# Reading a minibinder interface on a Lacticaseibacillus HTH protein

The target is a Lacticaseibacillus protein containing a cro/C1-type helix-turn-helix (HTH) domain, and the sequence used may be only part of it.

Target: MARNPETPQDRENKAIIKQRLNRLLLANHTTQAKLSDDTHIPRSTLTGYFKGTTTPNATNVAKLASFFGVNKGAIDPRYVQTGTTAVDLADDQPAVQYQGQPLSRAELQLVRRVLEKARQ

Starting binder, 79 residues in three helices: SIEEDMRIKERIEARTKRAMRRGFAEVGDPEFERLFTRVFAFLADRLERAPVALFRRVMDAFIEELRLGVERKLREQAQ

Modelled complex:
């Protein structure tokens, strides 16, 4: 029996972190094994993050953010972050980005087709 | 509830990923896989807090675009 039961916010945060990390692995064509090797976070510890059973501490959030080349807020919603700017003020047109990397023309065209189809 | 919505979105996302794996295996083209994977990750991230109904509609539309893309690629490979 837990003495300090997990709040709804705690469960939501763990789920968000889990999903963001799984998307980052997929989008970066990498694995938990590679991530473990490069960040020196034990594989058993990473398993907890990717299953949503544990929340990374500040050190491991920073390591994960550095590995993926993203800000901490892109991984953990508890961090207030403005570093994932989807708009670069130097551009004439705002670039649509995923995790700080612009979408290609083909990717944008696919996004547009999907969203148009979803409107129906 | 928020927790139930997150679980529903997780199931929708898992279903979408399964469709991706099947389509990618049929096509066998790394560029096709990269394209659809990045668009999937972008849409899922942008709709993380969207209503379940909208999330479902977008993921269903994504799956349909994936199916059309697979058909085009298989047709091109057969020519």
């Amino acid at each position: 029996m837990a003495r300090n039961p997990e709040t709804p916010q705690d469960r939501e945060n763990k789920a968000i972190i889990k999903q963001r990390l799984n998307r980052l692995l997929l989008a970066n064509h990498t694995t938990q094994a590679k991530l473990s090797d490069d960040t020196h976070i034990p594989r058993s510890t990473l398993t907890g993050y990717f299953k949503g059973t544990t929340t990374p501490n500040a050190t491991n959030v920073a390591k994960l953010a550095s590995f993926f080349g993203v800000n901490k807020g892109a991984i953990d919603p508890r961090y207030v972050q403005t570093g994932t700017t989807a708009v670069d003020l130097a551009d004439d047109q705002p670039a649509v980005q995923y995790q700080g990397q612009p979408l290609s023309r083909a990717e944008l065209q696919l996004v547009r087709r999907v969203l148009e189809k979803a409107r129906q | 509830s928020i927790e139930e919505d997150m679980r529903i979105k997780e199931r929708i996302e898992a279903r979408t990923k399964r469709a991706m794996r099947r389509g990618f295996a049929e096509v066998g083209d790394p560029e096709f896989e990269r394209l659809f994977t990045r668009v999937f990750a972008f849409l899922a991230d942008r709709l993380e807090r969207a209503p379940v109904a909208l999330f479902r509609r977008v993921m269903d539309a994504f799956i349909e675009e994936l199916r059309l893309g697979v058909e085009r690629k298989l047709r091109e490979q057969a020519q």

The site spans an early, largely polar stretch of the target (R11 to H29), a loop (V96 to L103) and a late helix (A106 to A118) that mixes hydrophobic and charged side chains. Every structure and effect here comes from computer prediction, with nothing measured in a lab.

Each candidate makes substitutions in the working design, the best binder so far, and is compared with it. Substitutions are paired, so neither can claim an outcome alone.

## R38H and A61W

Binder R38 forms a salt bridge with target E107 and a hydrogen bond to the P102 backbone, while binder A61 rests on V114, K117 and A118. What do aromatic rings do here?

Predicted binding is about level, and the working design stands. H38 hydrogen-bonds to E107 and packs on Y98, while W61 gives up V114 but bonds to the K117 backbone. These exchanges may balance.

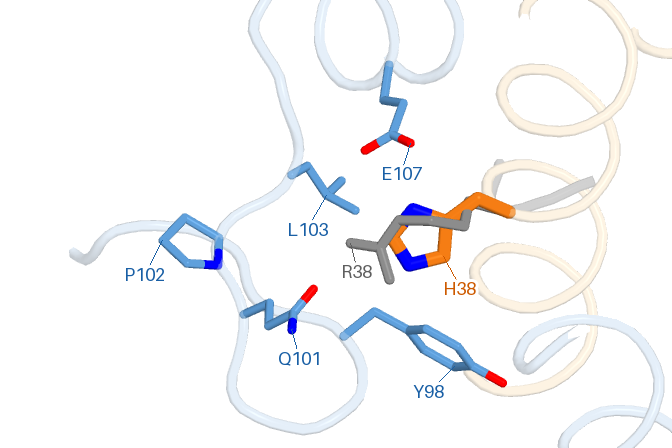
R38H near target Y98, P102 and E107, with the old side chain gray, the new one orange and target residues blue. Dashes in these pictures mark polar contacts in a single prediction; the text counts only contacts that most of the models share.

## K17I and A61M

Binder K17 only grazes target N22, and A61 lies against the late helix. How do larger or more hydrophobic replacements fare?

The pair is predicted to improve binding and enters the working design. I17 brushes target L26, and M61 keeps V114, K117 and A118. Binder E64 gains a salt bridge to K117. Flexible methionine may fill this surface better than alanine.

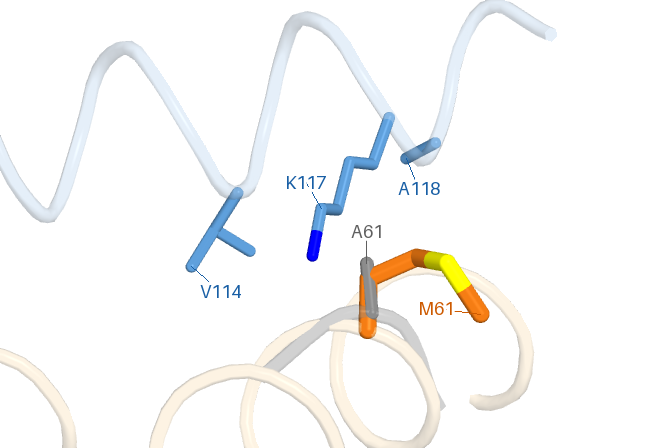
A61M beside target V114, K117 and A118.

## L35A and R38E

Binder L35 packs on target A106, E107 and L110, and R38 pairs with E107. What follows from trimming one and reversing the other's charge?

The candidate scores below the working design. A35 retains only E107, and E38 hardly reaches the target. Lost packing and a lost salt bridge are both plausible causes.

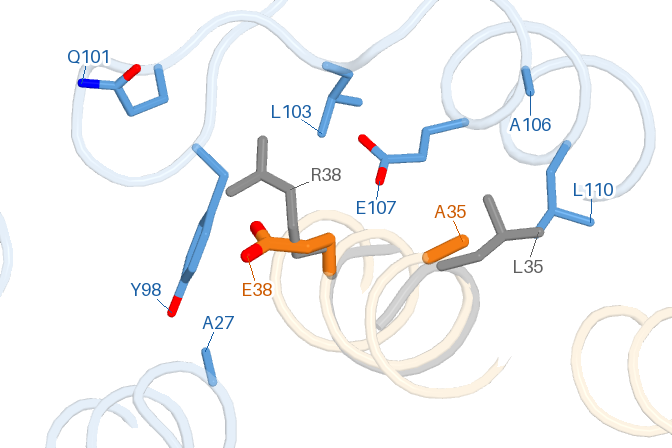
R38E and L35A near target A106, E107 and L110.

## A44Q and R57N

Binder A44 sits against target R23, while R57 hydrogen-bonds to the backbone of K117 and A118. How do amides compare?

They are predicted to weaken binding. Q44 finds no stable partner, and N57 keeps only A118. Glutamine may fit poorly in alanine's space, and asparagine has less reach than arginine.

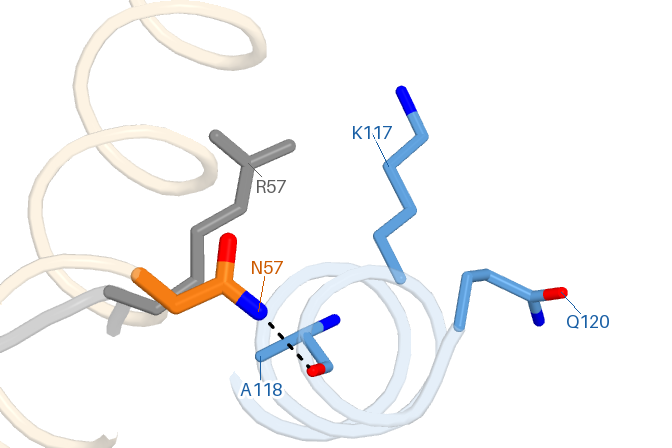
R57N near target K117, A118 and Q120.

## A14E and E26L

Neither binder A14 nor binder E26 touches the target consistently. Does changing them matter?

The calculation finds little difference, and neither is kept. Both new side chains also lack steady contacts, which probably explains the tie.

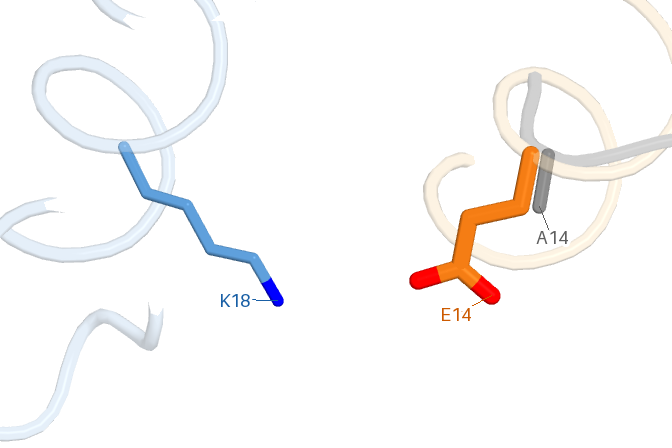
A14E near target K18.

## E10A and D45Y

Binder E10 forms a salt bridge with target K18. D45 forms one with R23 and also contacts Y98 and Q99. What happens without these acids?

Predicted binding holds steady, leaving the working design as it is. A10 just brushes Q19, while Y45 packs on R20 and Y98. Either the bridges contribute little or the ring compensates.

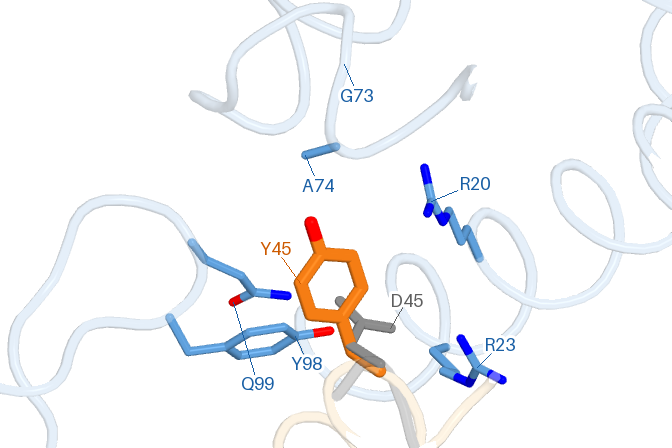
D45Y among target R20, R23, Y98 and Q99.

## L35R and R49Y

Binder L35 covers target A106, E107 and L110, whereas loop residue R49 skims E12, I16 and P77. What do arginine and tyrosine bring?

The result is a predicted loss. R35 misses L110 and forms no salt bridge with E107, and Y49 only grazes I16. The binder's bridges to R11 and K18 also vanish, suggesting that its first helix sits less well.

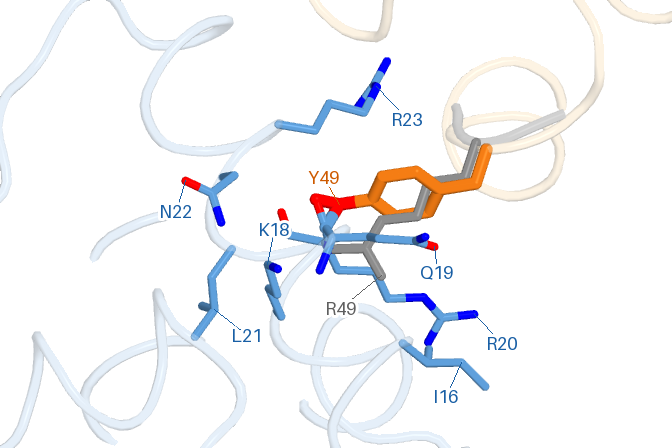
R49Y near target I16, Q19 and R20, with the old binder laid onto the new pose.

## E3D and F36Y

Binder E3 pairs with target R11, and F36 packs on L110. What comes of a shorter acid and an added hydroxyl?

The calculation favors this candidate, which becomes the working design. D3 and Y36 keep the same partners, while binder E65 regains packing on K117 and L35 loses L110. The contacts do not clearly explain the gain.

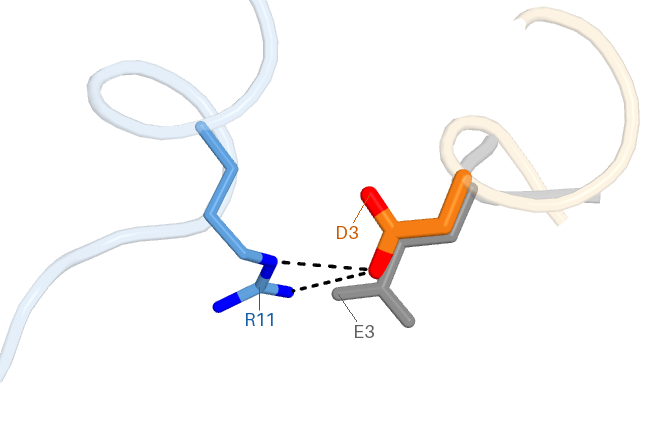
E3D beside target R11.

## R49Q and R57E

Binder R49 now forms a salt bridge with target E12, and R57 bonds to the backbone of K117, A118 and Q120. What if both positive charges go?

A large predicted loss follows. Q49 barely reaches E12 and I16, and E57 only packs on A118. Glutamate cannot donate hydrogen bonds to backbone carbonyls, so both ends of the site probably lose polar support.

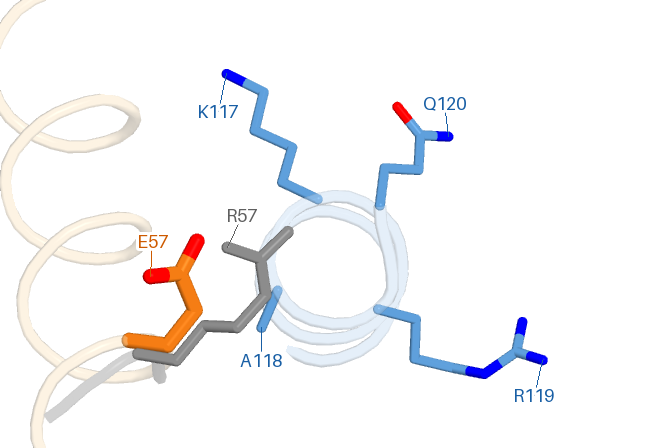
R57E near target K117, A118 and Q120.

## A41L and V58A

Binder A41 touches target Y98, and V58 touches L115. Can bulk move from one position to the other?

This is predicted to impair binding. L41 adds R23, but A58 loses L115, and binder D3 parts from R11. The redistributed bulk may shift how the binder sits.

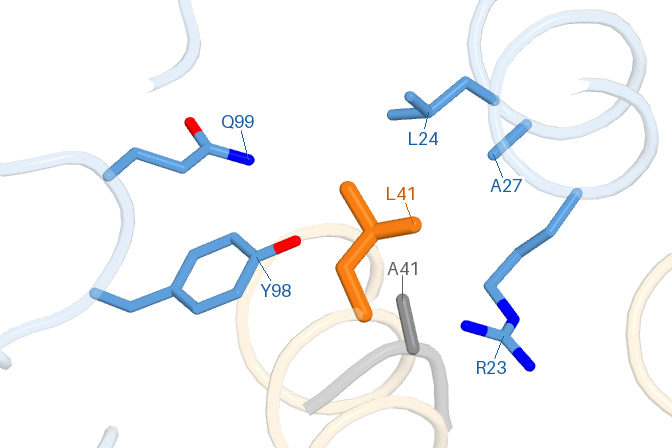
A41L near target R23, A27 and Y98.

## I2L and R38D

Binder I2 packs on target E12, while R38 holds E107 and the backbone of Q101 and P102. How do leucine and aspartate serve?

The candidate is disfavored by the calculation. L2 scarcely touches E12, and D38 drops the backbone bonds and puts negative charge beside E107. As with R38E, an acid seems ill suited here.

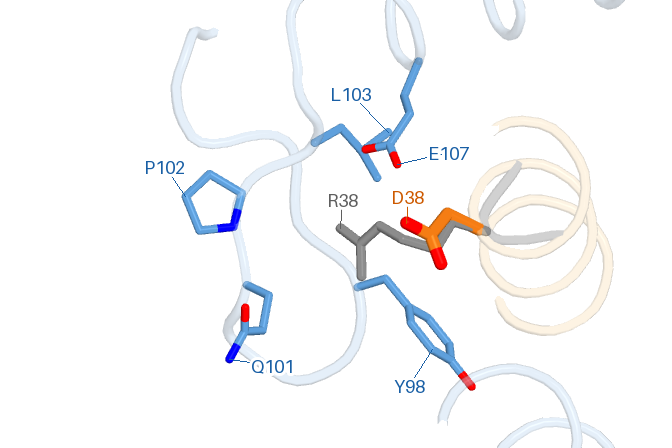
R38D near target Q101, P102 and E107.

## M6Y and F42S

Binder M6 lightly touches target A15 and I16. F42 nestles among V96, Q97, Y98, L103 and V111. What is the effect of adding one ring and removing another?

Predicted binding barely moves, and the pair is set aside. S42 keeps only Y98, while Y6 hydrogen-bonds to E12 and packs on A15 and I16. Tyrosine may compensate, or F42 may matter less than its contacts suggest.

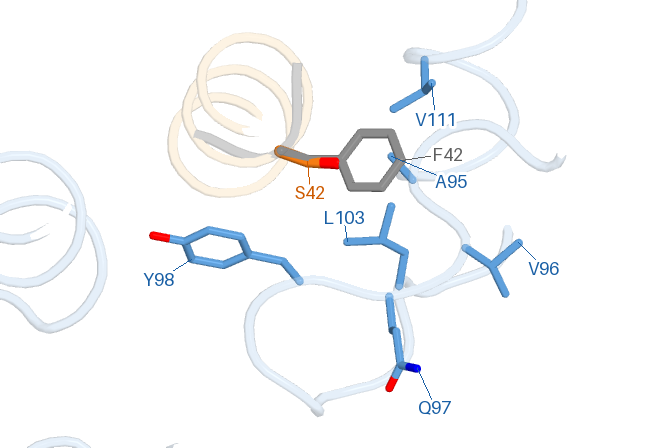
F42S near target V96, Y98, L103 and V111.

## F42R and E48R

Binder F42 occupies that largely hydrophobic pocket, and E48 forms salt bridges with target R20 and R23. How does arginine fare at both?

The candidate scores far below the working design. R42 retains only L103, and R48 faces the like-charged R20. Repulsion and a charge in a nonpolar pocket are likely contributors.

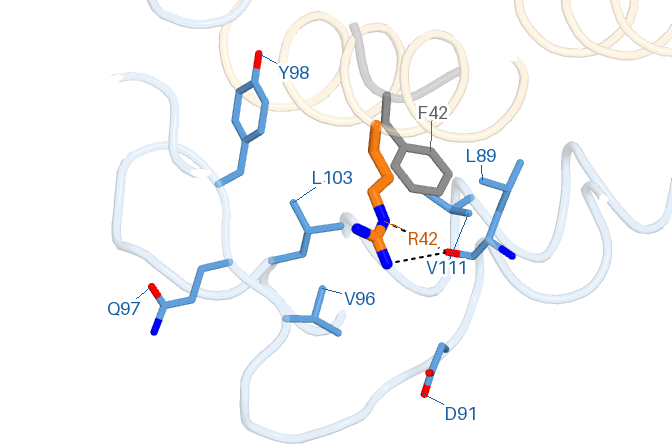
F42R near target V96, Y98, L103 and V111.

## I2P and D3E

Binder I2 rests on target E12, and D3 pairs with R11. What do proline and a return to glutamate do?

They are predicted to weaken binding. P2 has no lasting contact, although E3 preserves the salt bridge. Lost packing at position 2 may contribute, as might undoing E3D.

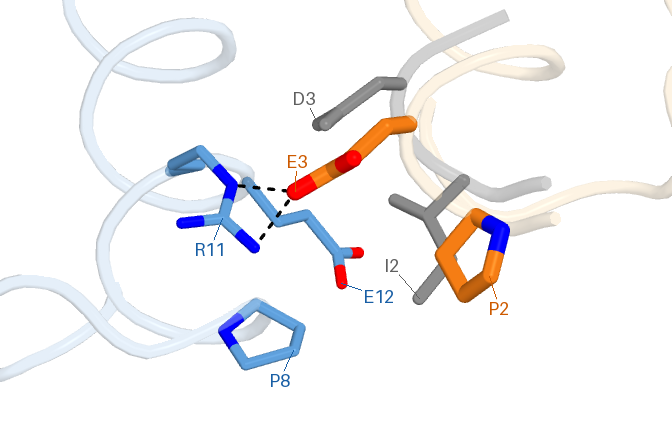
D3E and I2P near target P8, R11 and E12.

## M6R and A14E

Binder M6 grazes target A15 and I16, and A14 has no regular partner. What do added charges achieve?

The calculation disfavors them. R6 packs on R11, E12 and A15 but brings like charge to R11. E14 pairs with K18 as binder E10 loses it. Since A14E appeared earlier in a tie, M6R is the likelier cause.

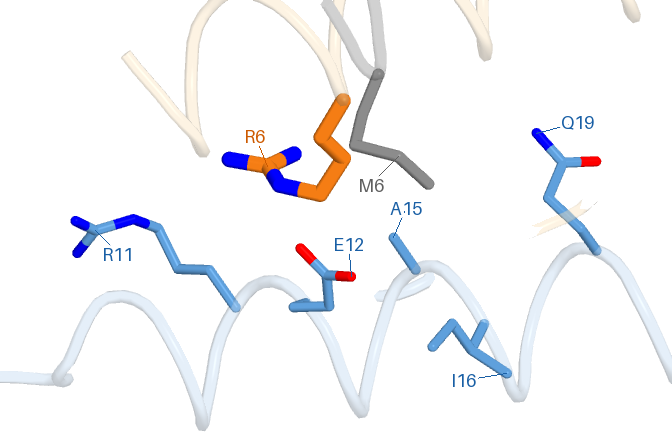
M6R near target R11, E12 and A15.

## R34H and D45T

Binder R34 just reaches target E107, while D45 pairs with R23 and hydrogen-bonds to Q99. How do less charged polar residues compare?

They are predicted to strengthen binding, and both join the working design. H34 hydrogen-bonds to target H29, and T45 to R23. Histidine may put an underused position to work while threonine keeps R23 engaged.

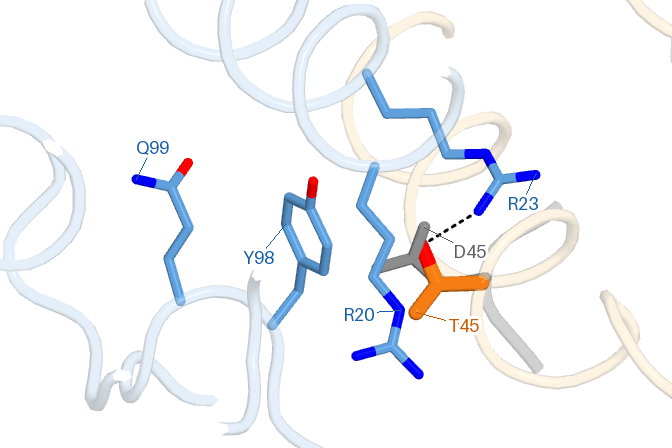
D45T near target R20, R23, Y98 and Q99.

## A41E and F42H

Binder A41 touches target Y98, and F42 fills the neighboring pocket. What happens when both become polar?

Predicted binding is essentially unchanged, so neither is adopted. E41 packs on R23 and A27, and H42 keeps L103 and V111. As with F42S, the pocket appears to tolerate a smaller, neutral residue in this pairing.

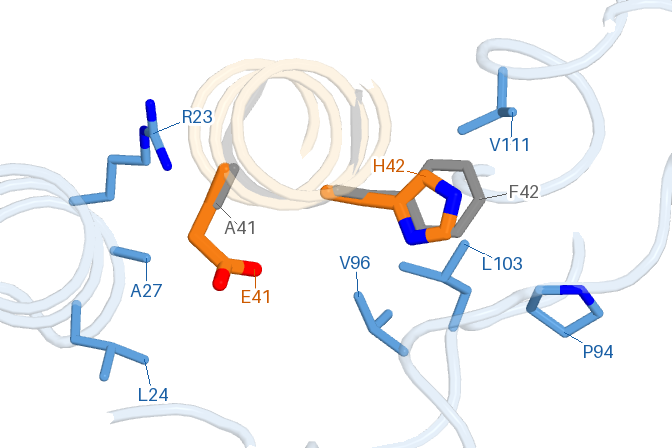
F42H and A41E near target R23, A27, L103 and V111.

## R46E and R57Q

Binder R46 skims target V96 and Q97, and R57 bonds to the K117 and A118 backbone. Are these arginines replaceable?

The candidate scores about level and is not kept. E46 has no steady contact, and Q57 retains the bond to A118. Positive charge at 57 therefore seems optional. N57 kept that bond too, so its loss may reflect shorter length or the accompanying A44Q.

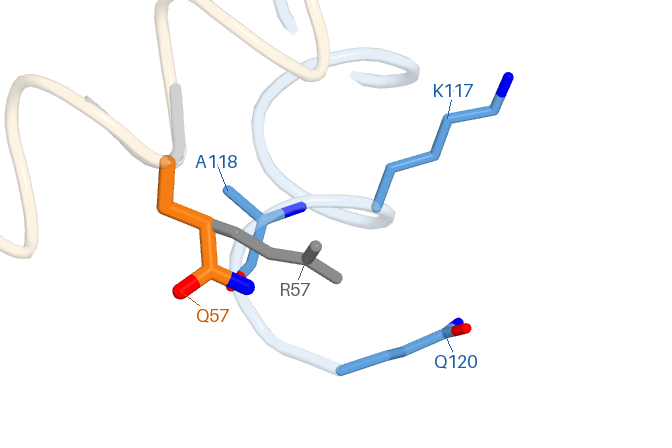
R57Q near target K117, A118 and Q120.

## E13Y and R49M

Binder E13 hydrogen-bonds to target Q19 and forms a salt bridge with R23, while R49 packs on I16. What do uncharged replacements offer?

They are predicted to impair binding sharply. Y13 packs on R23 and L26 and bonds to the R23 backbone, and M49 keeps I16. The bridges from binder positions 13 and 3 disappear, however, and the new packing apparently cannot replace them.

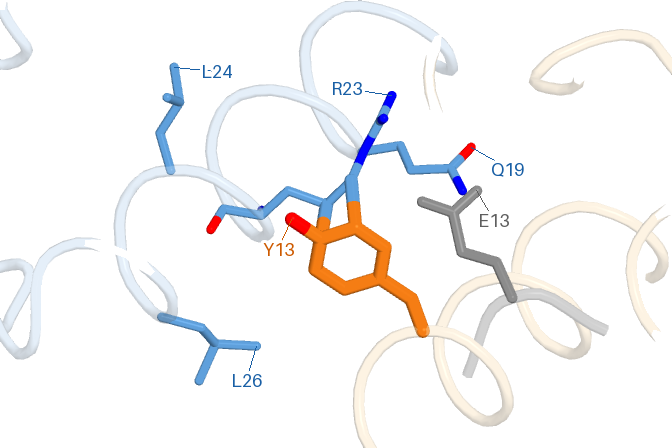
E13Y near target Q19, R23 and L26.

## What this target wants from a binder

The best design carries E3D, K17I, R34H, F36Y, D45T and A61M. It scores far above the start, with a confidently predicted interface.

Final binder: SIDEDMRIKERIEARTIRAMRRGFAEVGDPEFEHLYTRVFAFLATRLERAPVALFRRVMDMFIEELRLGVERKLREQAQ

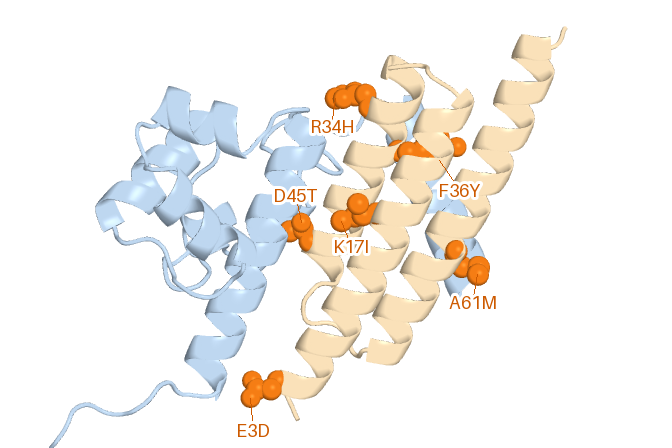
The whole final complex, with the target pale blue, the binder pale orange and side chains that differ from the start as orange spheres.

Along the target's early stretch, the predictions favor acids facing basic residues: binder D3 at R11, E13 at R23, and E48 at R20 and R23. Position 45 can be neutral, and H34 offers a hydrogen bond to target H29. Keep binder I2 and R49, since every candidate replacing either is disfavored, though always with a second substitution.

Against the late helix, the favored design uses hydrophobic or aromatic residues at binder positions 35, 36, 39, 43, 58, 61 and 62, with E64 and E65 meeting the target's basic side chains. Several of these positions are untested. Binder positions 38 and 57 appear to suit hydrogen-bond donors: arginine, or possibly histidine at 38 and glutamine at 57. F42 fills the pocket by the target loop, although smaller neutral residues can tie with it.

The predictions argue against acids at binder positions 38 and 57, arginine at 6, 42 and 48, and replacing L35, with the caution that each was seen only within a pair.